Redesigning a minibinder against a bacterial c-type cytochrome

The target was a bacterial c-type cytochrome, or possibly one domain of it, with this sequence: MKIMKSLFATAIALMAFACSPAPTQEGEQGQQATEKMSAEQQVARGQYLVSIAGCNDCHSPKKMGPHGPEPDPDRLLSGHPQNEPLAHVDTSELKSWALFSPGLTAAVGPWGVSYAANLTSDETGIGLWTEAQFFKAIREGKYKGLEGSRPLLPPMPWPNIAQMTDEDLRAVFAYLKSTKPVRNIVPVPVMLAELK

The site consisted mostly of loops, with positively charged side chains lying beside hydrophobic ones. The binder was a 90-residue miniprotein that started from this sequence: GEENGRKKLGKYEYSERRFEEDGKRYLEVEIVAPDGKSLLVVSNEDDDEPEELSIESLKDDPEFRRDMRELDIDDPGKNPKPRRFFRKFR

Computed backbone of the complex, before any changes:
Amino acid sequence: MKIMKSLFATAIALMAFACSPAPTQEGEQGQQATEKMSAEQQVARGQYLVSIAGCNDCHSPKKMGPHGPEPDPDRLLSGHPQNEPLAHVDTSELKSWALFSPGLTAAVGPWGVSYAANLTSDETGIGLWTEAQFFKAIREGKYKGLEGSRPLLPPMPWPNIAQMTDEDLRAVFAYLKSTKPVRNIVPVPVMLAELK
Amino acid sequence: GEENGRKKLGKYEYSERRFEEDGKRYLEVEIVAPDGKSLLVVSNEDDDEPEELSIESLKDDPEFRRDMRELDIDDPGKNPKPRRFFRKFR
């Protein structure tokens, strides 16, 4: 069975363009810039990851904005303010509930009181940390990322954050090291038995 | 000072916290310099008959004294590495 191909000749008068095609560079192999992030790209990636992981929800003090409480731009990621007292907690509620301070920087539950750490580049934050120290804090849930230290306290969701790739975790650390330093020595956690 | 859960130790502030890991008890002492540098010292309490573990019981420990001297170094950017201090108490 022969398949007839119909050829439609359409004569369209087009204006001729005197544009020469750009030279094609077939020999530019091995350009690798797109696979390695620059320092600036690494910081931008880290900022994005910090934003979507919700680090500012707990690690940034709040101020009232036009749409309700929002992270205070002067104190981003600075942790629980060292001079902010914890309101009284009725410990009878802790059998069934965990509580947050209004700024979300303090949490109270069966573990007692935990305070969000200072993540800024200040010396009271992570400014003196090595990358290996940051990796240990997140991957192993160790306080200050130090060998032999205590576990991080709830509600810090380090097991979820620990799932980041090495590249993404480095980007987060690079961003944190680039932050505005905010001096803040976060209060000591309180054991449940010490609450009254 | 006491308002942030820390006690005075000369120009430094410190806190003590006990925790358990793998069925063993530990005393953590965190010392904070005025510039925000810190030293974390962890001592294992889970031995036979423990002494009272506190900053007072650690002040005569040779490794603790060395770590305190390192915290007081003239290099303001240096942070001493924390140590696990393991003592058997009888």
């Amino acid at each position: 069975m022969k398949i007839m191909k119909s050829l439609f000749a359409t004569a369209i008068a087009l204006m001729a363009f005197a544009c020469s095609p750009a030279p094609t560079q077939e020999g530019e192999q091995g350009q690798q810039a797109t696979e390695k992030m620059s320092a600036e790209q690494q910081v931008a990636r880290g900022q994005y990851l910090v934003s979507i992981a919700g680090c500012n929800d707990c690690h940034s003090p709040k101020k009232m904005g036009p749409h309700g409480p929002e992270p205070d731009p002067d104190r981003l990621l600075s942790g629980h303010p060292q001079n902010e007292p914890l309101a009284h907690v009725d410990t009878s509620e802790l059998k069934s509930w965990a509580l947050f301070s209004p700024g979300l920087t303090a949490a109270v539950g069966p573990w007692g009181v935990s305070y969000a750490a200072n993540l800024t580049s200040d010396e009271t934050g992570i400014g003196l940390w090595t990358e290996a120290q940051f990796f240990k804090a997140i991957r192993e849930g160790k306080y200050k990322g130090l060998e032999g230290s205590r576990p991080l306290l709830p509600p810090m969701p380090w097991p979820n954050i620990a799932q980041m790739t090495d590249e993404d975790l480095r980007a987060v650390f690079a961003y944190l090291k680039s932050t505005k330093p905010v001096r803040n020595i976060v209060p000591v956690p309180v054991m449940l038995a010490e609450l009254k | 000072g006491e308002e942030n859960g820390r006690k005075k130790l000369g120009k430094y502030e410190y806190s003590e916290r006990r925790f358990e890991e793998d069925g063993k008890r530990y005393l953590e002492v965190e010392i904070v310099a005025p510039d925000g540098k810190s030293l974390l010292v962890v001592s294992n309490e889970d031995d036979d008959e423990p002494e009272e573990l506190s900053i007072e019981s650690l002040k005569d420990d040779p490794e603790f004294r060395r770590d305190m001297r390192e915290l007081d170094i003239d290099d303001p950017g240096k942070n001493p590495k924390p140590r696990r201090f393991f003592r058997k108490f009888r």

All structures and outcomes described here were computed, and none was measured in a laboratory.

In the starting model, the binder's strands faced the target loop from Lys142 to Leu153, while a loop near its N-terminus lay along target Val186, Pro187 and Val188. Each design below was made from the template, meaning the best design up to that point, and compared with it.

1. G5Y replaced a glycine in the binder's N-terminal loop that only grazed target Val188. The modelled interface deteriorated sharply, and the binder could no longer be placed with confidence. The loop may have needed glycine's backbone freedom or lacked room for a ring.

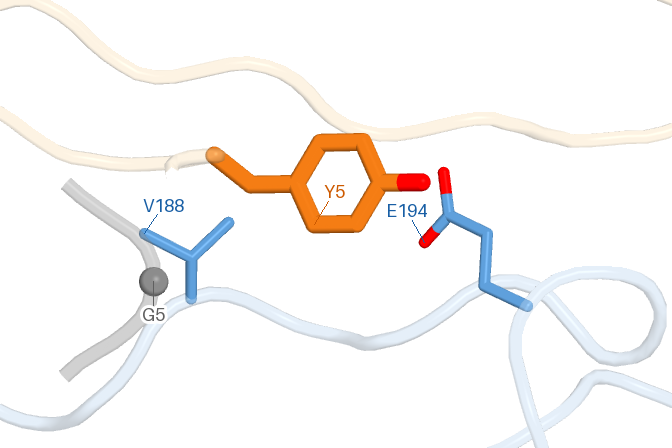
G5Y is shown near target Val188 and Glu194, with the old residue gray, the new one orange and the target's residues blue. The close-ups each come from a single predicted structure, whose polar contacts are dashed; only those that persist from model to model count as bonds in the text.

2. R6Q and E28L were made together. Binder Arg6 had hydrogen-bonded to the backbone of target Val186 and rested against Val188, while Glu28, on the binder's third strand, had formed a salt bridge with target Arg150. Computed binding went down steeply, leaving no reliable pose. Leucine could not have kept that bridge, but either replacement might have been responsible.

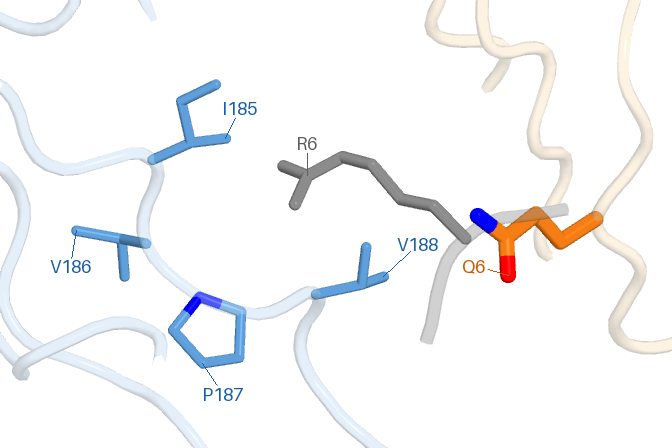
R6Q is shown beside target Ile185 through Val188.

3. N4D and R6F both altered the N-terminal loop. Binder Asn4 had touched target Pro187 and paired backbone to backbone with Val188, next to the bond from binder Arg6 to target Val186. The combination was predicted to be highly deleterious. No trustworthy arrangement emerged to show why.

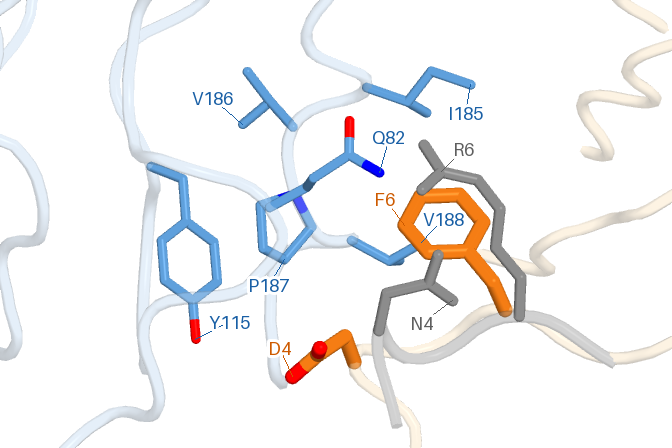
N4D and R6F appear with target Gln82, Tyr115 and Ile185 through Val188.

4. E21S and E30P replaced glutamates on the binder's second and third strands. Glu21 had formed a salt bridge with target Lys142, and Glu30 had formed one with target Lys144 while hydrogen-bonding to Tyr143. Computed binding fell a long way, and the pose became uncertain. Lost charge pairing may have contributed, as may proline, which lacks a backbone NH and tends to disrupt strands.

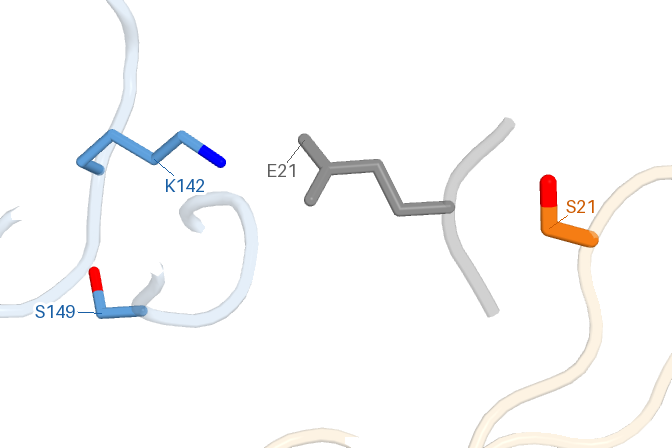
E21S is drawn with target Lys142 and Ser149.

5. R6I changed the arginine beside target Val186 and Val188, and R84Y changed one in the binder's second helix that touched target Gly148. The modelled interface deteriorated severely. Without a dependable pose, contacts could not explain the loss.

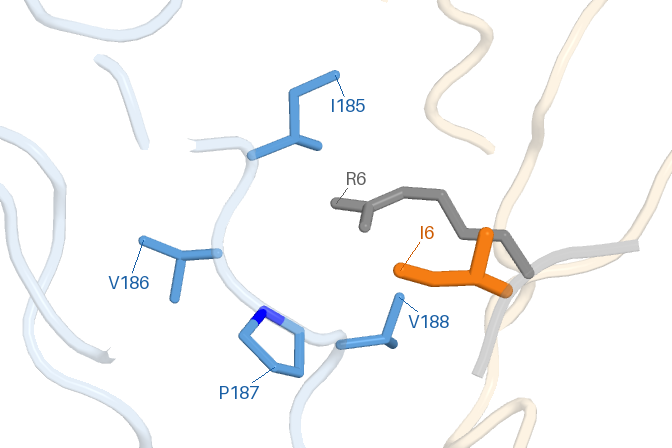
R6I appears alongside target Ile185 through Val188.

6. R6K put a shorter positive side chain beside target Val186, and E21F put a ring in place of the glutamate paired with target Lys142. This design was predicted to be strongly deleterious, and its placement was unresolved. Keeping a positive charge at position 6 was thus insufficient in this pairing. The starting design remained the template.

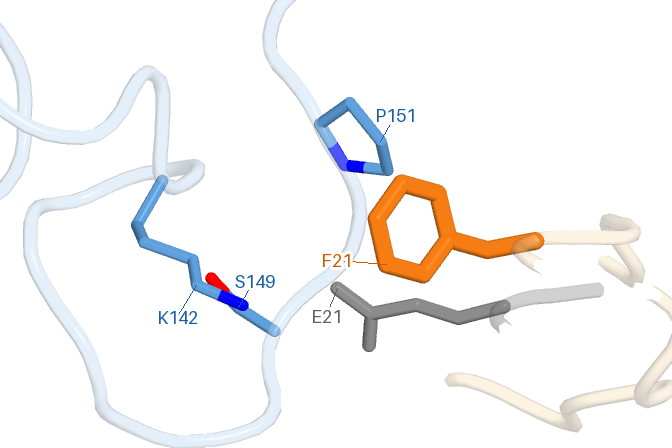
E21F is shown with target Lys142, Ser149 and Pro151.

7. E13D shortened an acid on the binder's second strand, and I55N made a loop residue polar. Neither old residue had touched the target consistently. Computed binding went up, and this design became the template. Asp13 only brushed target Ile185 and Asn55 made no steady contact. Elsewhere, binder Arg6 and Val32 now met target Ile185 and binder Leu53 met target Gly148, while binder Pro82 left target Leu146. The benefit was probably indirect, through a shift in how the binder sat, and could not be assigned to either replacement.

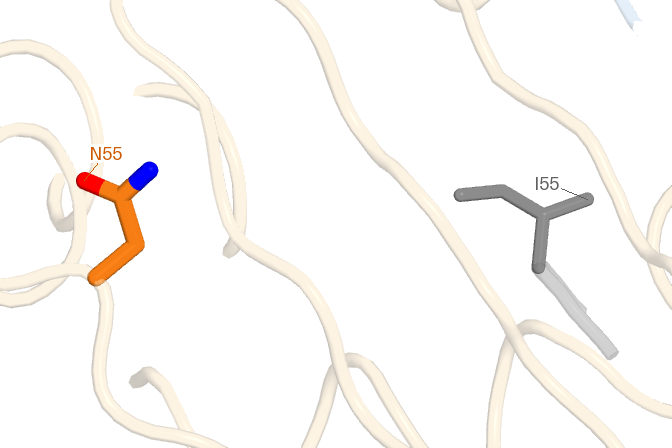
I55N is shown with no target residue near enough to draw.

8. R17Y replaced a second-strand arginine that lay against target Arg150, with their positive charges close together. The modelled interface improved, and Tyr17 was carried forward. The tyrosine kept the contact with Arg150 and also reached target Pro189 and Met191. It likely relieved charge repulsion while offering a broad ring to both the arginine and its nonpolar neighbours.

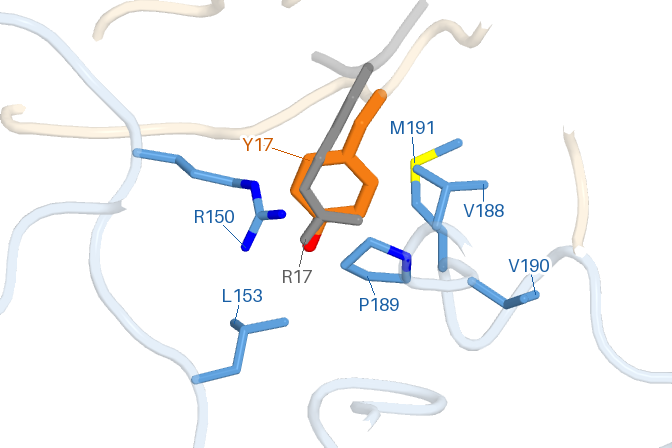
R17Y is drawn among target Arg150, Leu153 and Val188 through Met191.

9. L53I changed a binder loop residue lying against target Leu146, Gly148 and Ser149, and P82L changed a helix residue that by then had no steady target contact. The pair was predicted to be beneficial, and both entered the template. Ile53 kept only Ser149, and Leu82 found no regular partner. Binder Phe19 gained target Ser149 and binder Asn55 gained target Leu146, while binder Glu28 lost its contact with target Tyr143 and binder Asp35 its backbone bond to target Arg183. These mixed changes offered no clear explanation.

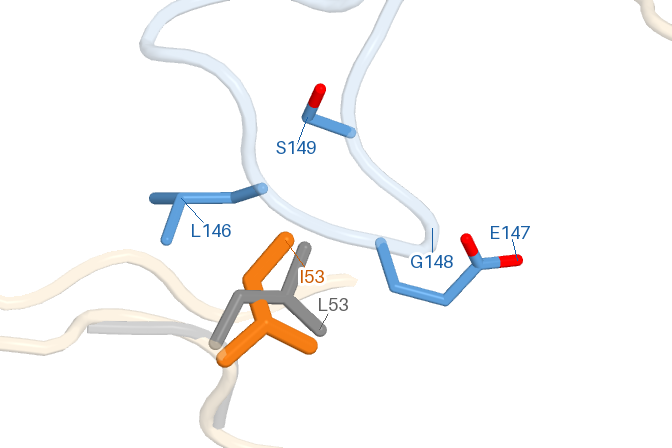
L53I appears beside target Leu146 through Ser149.

10. L40I moved the branch point of a fourth-strand side chain resting on target Tyr143. Computed binding was essentially unchanged, so the template was retained. Ile40 only skimmed target Tyr143, Lys144 and Leu146, while binder Ile53 picked up Leu146, perhaps offsetting the looser fit.

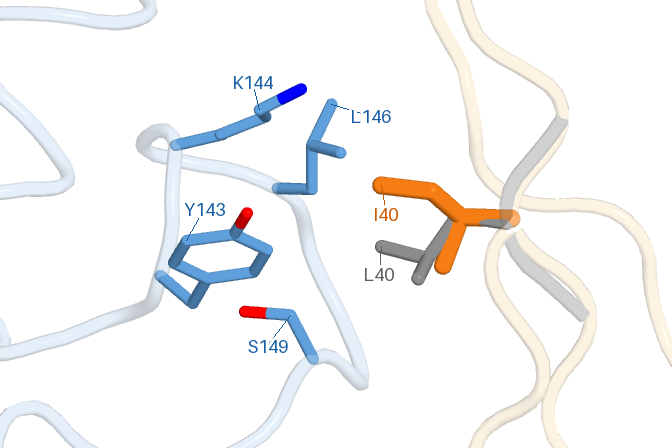
L40I is shown with target Tyr143, Lys144, Leu146 and Ser149.

11. R18A trimmed a second-strand arginine that leaned on target Met191. The replacement was predicted to be neutral and was not kept. Alanine scarcely reached the methionine, suggesting that this contact had contributed little.

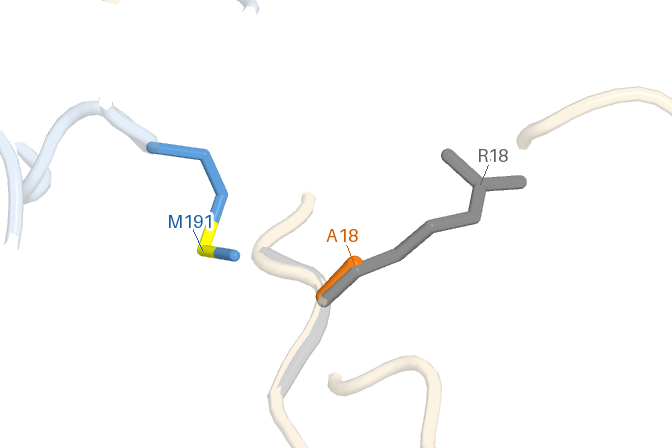
R18A is drawn next to target Met191.

12. E30R reversed the charge of the binder residue that engaged target Tyr143 and Lys144, and I53V shortened the one touching target Ser149. The modelled interface held about level, and the template stayed. Arg30 lost the salt bridge but still hydrogen-bonded to Tyr143, and it added a bond to the backbone of target Val186 and contact with Val188. Val53 touched target Gly148, and binder Asn4 moved from target Pro187 and Val188 to Val190. New contacts may have balanced those lost.

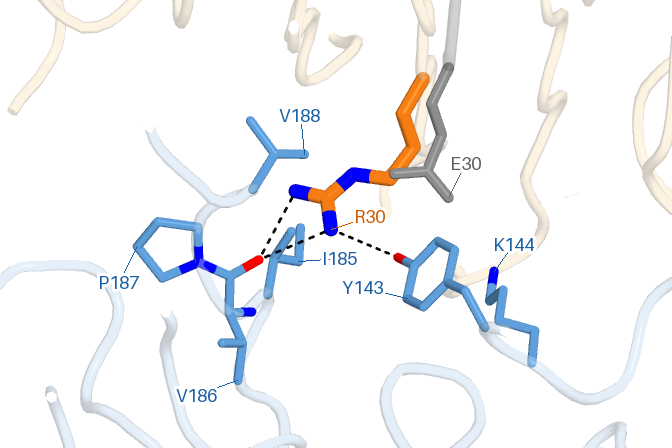
E30R appears with target Tyr143, Lys144 and Ile185 through Val188.

13. S15L and L40F enlarged binder strand residues that touched target Val188 and Tyr143, respectively. Computed binding dropped sharply. Both contacts survived, and Phe40 also reached target Leu146. However, binder Asn4 lost its backbone pairing with target Val188, and the hydrogen bond from binder Arg6 slipped from target Val186 to Ile185. Added bulk at either position may have pushed the N-terminal loop out of register.

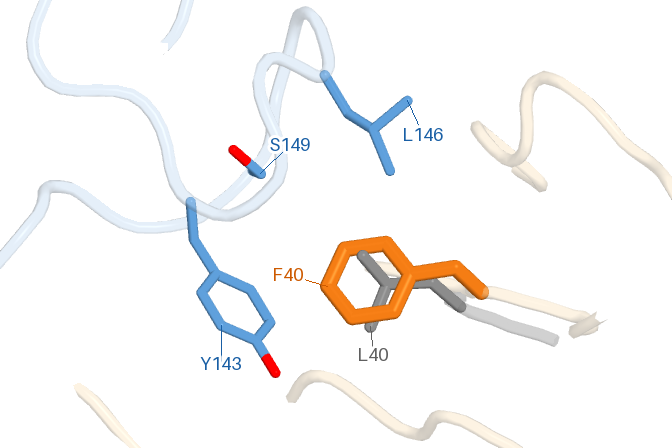
L40F is shown beside target Tyr143, Leu146 and Ser149.

14. R6F and V32K replaced binder residues that both touched target Ile185, with Arg6 also engaging target Val186 and Val188. The modelled interface deteriorated. Phe6 retained only Val188, Lys32 made only glancing contacts, and binder Asn4 and Tyr17 lost their hold on Val188. Phenylalanine's inability to make the side-chain hydrogen bond and lysine's charge beside a hydrophobic residue were both plausible causes.

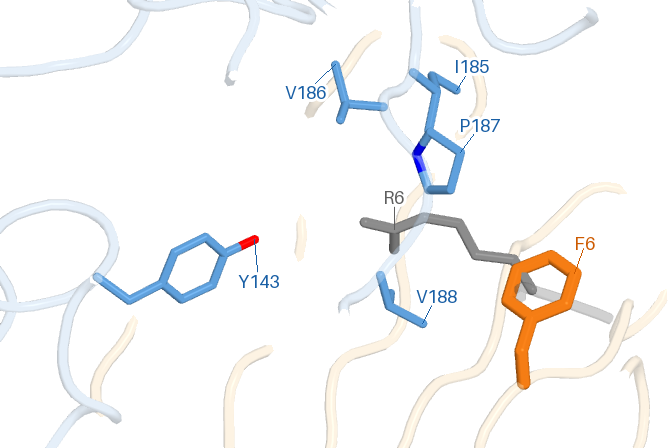
R6F is drawn with target Tyr143 and Ile185 through Val188.

15. Y17D replaced the ring lying against target Arg150, Val188 and Pro189, and G36L replaced a fourth-strand glycine at the edge of target Glu123, Thr124 and Leu128. Together they were predicted to be very deleterious. Asp17 formed a salt bridge with Arg150, and Leu36 met Glu123 and Thr124. Yet binder Glu28 lost its own bridge to Arg150, and binder Val32 and Pro34 lost target Ile185 and Arg183, respectively. Aspartate may have competed with Glu28 while giving up the ring's packing, or leucine may have wedged the surfaces apart.

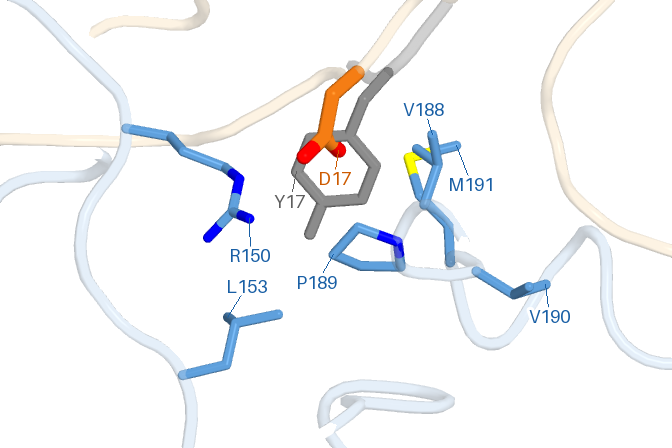
Y17D appears among target Arg150, Leu153 and Val188 through Met191.

16. E28W replaced the glutamate bonded to both the side chain and backbone of target Arg150, and D35E lengthened a loop acid lightly touching target Glu123, Thr124 and Arg183. Computed binding stayed about the same, and neither was adopted. Trp28 lay against target Tyr143, Ser149 and Arg150 and hydrogen-bonded to Ser149, while Glu35 remained peripheral. The ring's broad packing may have made up for the salt bridge.

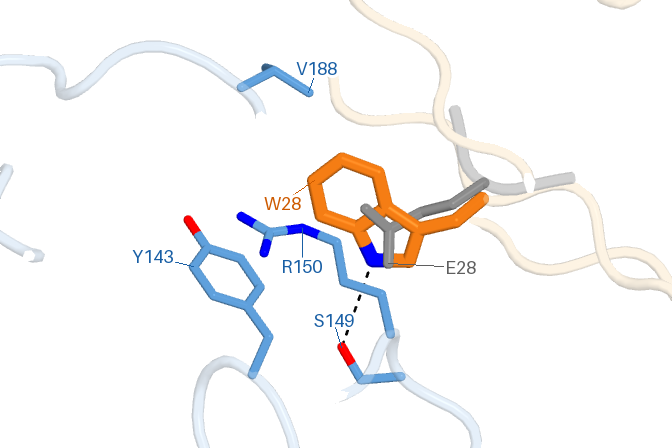
E28W is shown with target Tyr143, Ser149, Arg150 and Val188.

17. R6D reversed the charge of the binder residue that touched target Ile185 and Val188 and bonded to the Val186 backbone. The predicted effect was neutral, leaving the template in place. Asp6 met target Pro187 and Val188 and hydrogen-bonded to the Val188 backbone, while binder Asn4 shifted to target Met191 and Glu194. Arginine was therefore dispensable in this template, perhaps because aspartate found another way to hold the target's backbone.

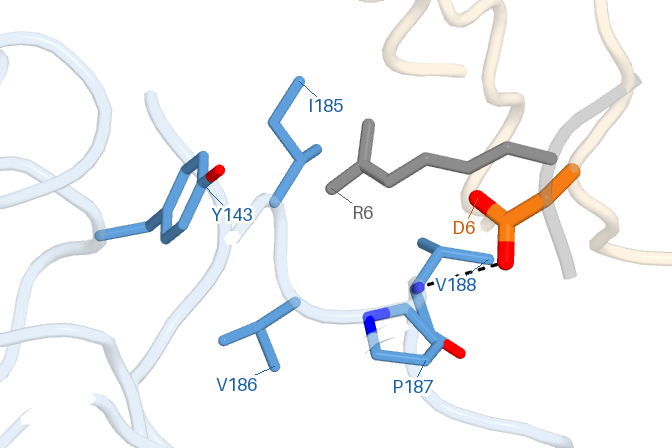
R6D is drawn near target Tyr143 and Ile185 through Val188.

18. N4D, this time alone, replaced the asparagine that touched target Pro187 and paired with the Val188 backbone. The modelled interface neither improved nor deteriorated appreciably, and the template was kept. Asp4 preserved the same contacts, probably because the hydrogen bond used only backbone atoms. This pointed toward R6F as the problem in design 3, although the template had since changed.

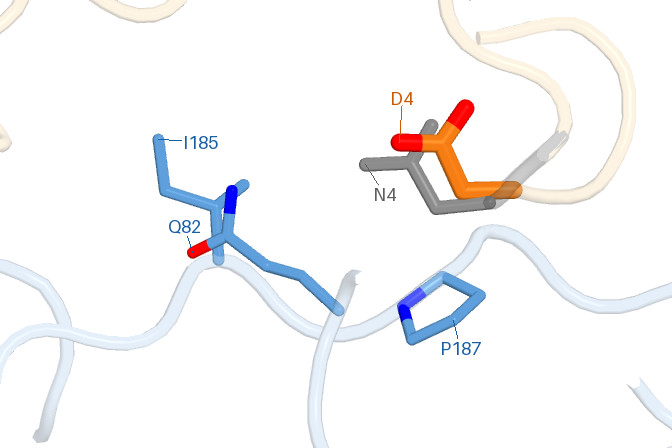
N4D appears with target Gln82, Ile185 and Pro187.

The best overall was design 9, which carried E13D, R17Y, L53I, I55N and P82L. Its interface was modelled with confidence, and its computed binding was far better than at the start. Its sequence was: GEENGRKKLGKYDYSEYRFEEDGKRYLEVEIVAPDGKSLLVVSNEDDDEPEEISNESLKDDPEFRRDMRELDIDDPGKNPKLRRFFRKFR

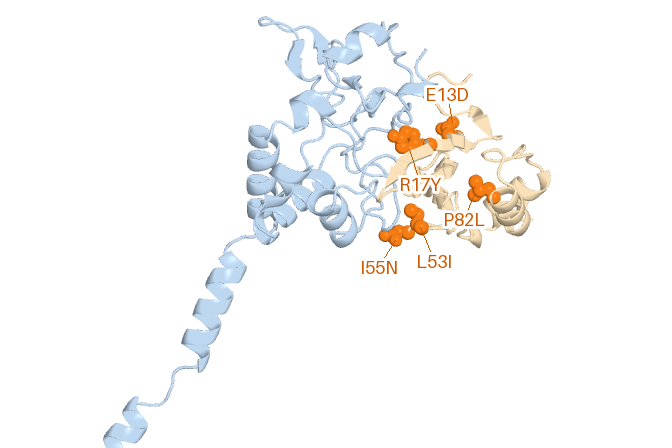
The whole final complex is shown with the target pale blue, the binder pale orange and the side chains that differ from the start as orange spheres.

Around target Arg150, the predictions favored an uncharged aromatic at binder position 17, where tyrosine was the only replacement shown to help on its own. Binder Phe19 packed nearby, and position 28 accepted either a salt-bridging glutamate or, alongside D35E, a tryptophan. Binder Glu21 and Glu30 paired with target Lys142 and Lys144, though Arg30 was tolerated alongside I53V. Binder Asp13 and Asn55, like Ile53 and Leu82, were favored as a pair, so their separate contributions remained unknown.

Along target Ile185 to Val188, the predictions favored a binder loop that could hydrogen-bond to the exposed backbone, with asparagine or aspartate at position 4, glycine at 5 and arginine or aspartate at 6. Modest side chains completed the binder's surface: Ser15 against target Val188, Val32 against target Ile185, and leucine or isoleucine at 40 near target Tyr143. The clearest thing to avoid was tyrosine at position 5. On the weaker evidence of paired replacements, the predictions also argued against hydrophobic residues at 6, loss of the acid at 21, aspartate at 17, proline at 30, lysine at 32 and added bulk at 15, 36 or 40.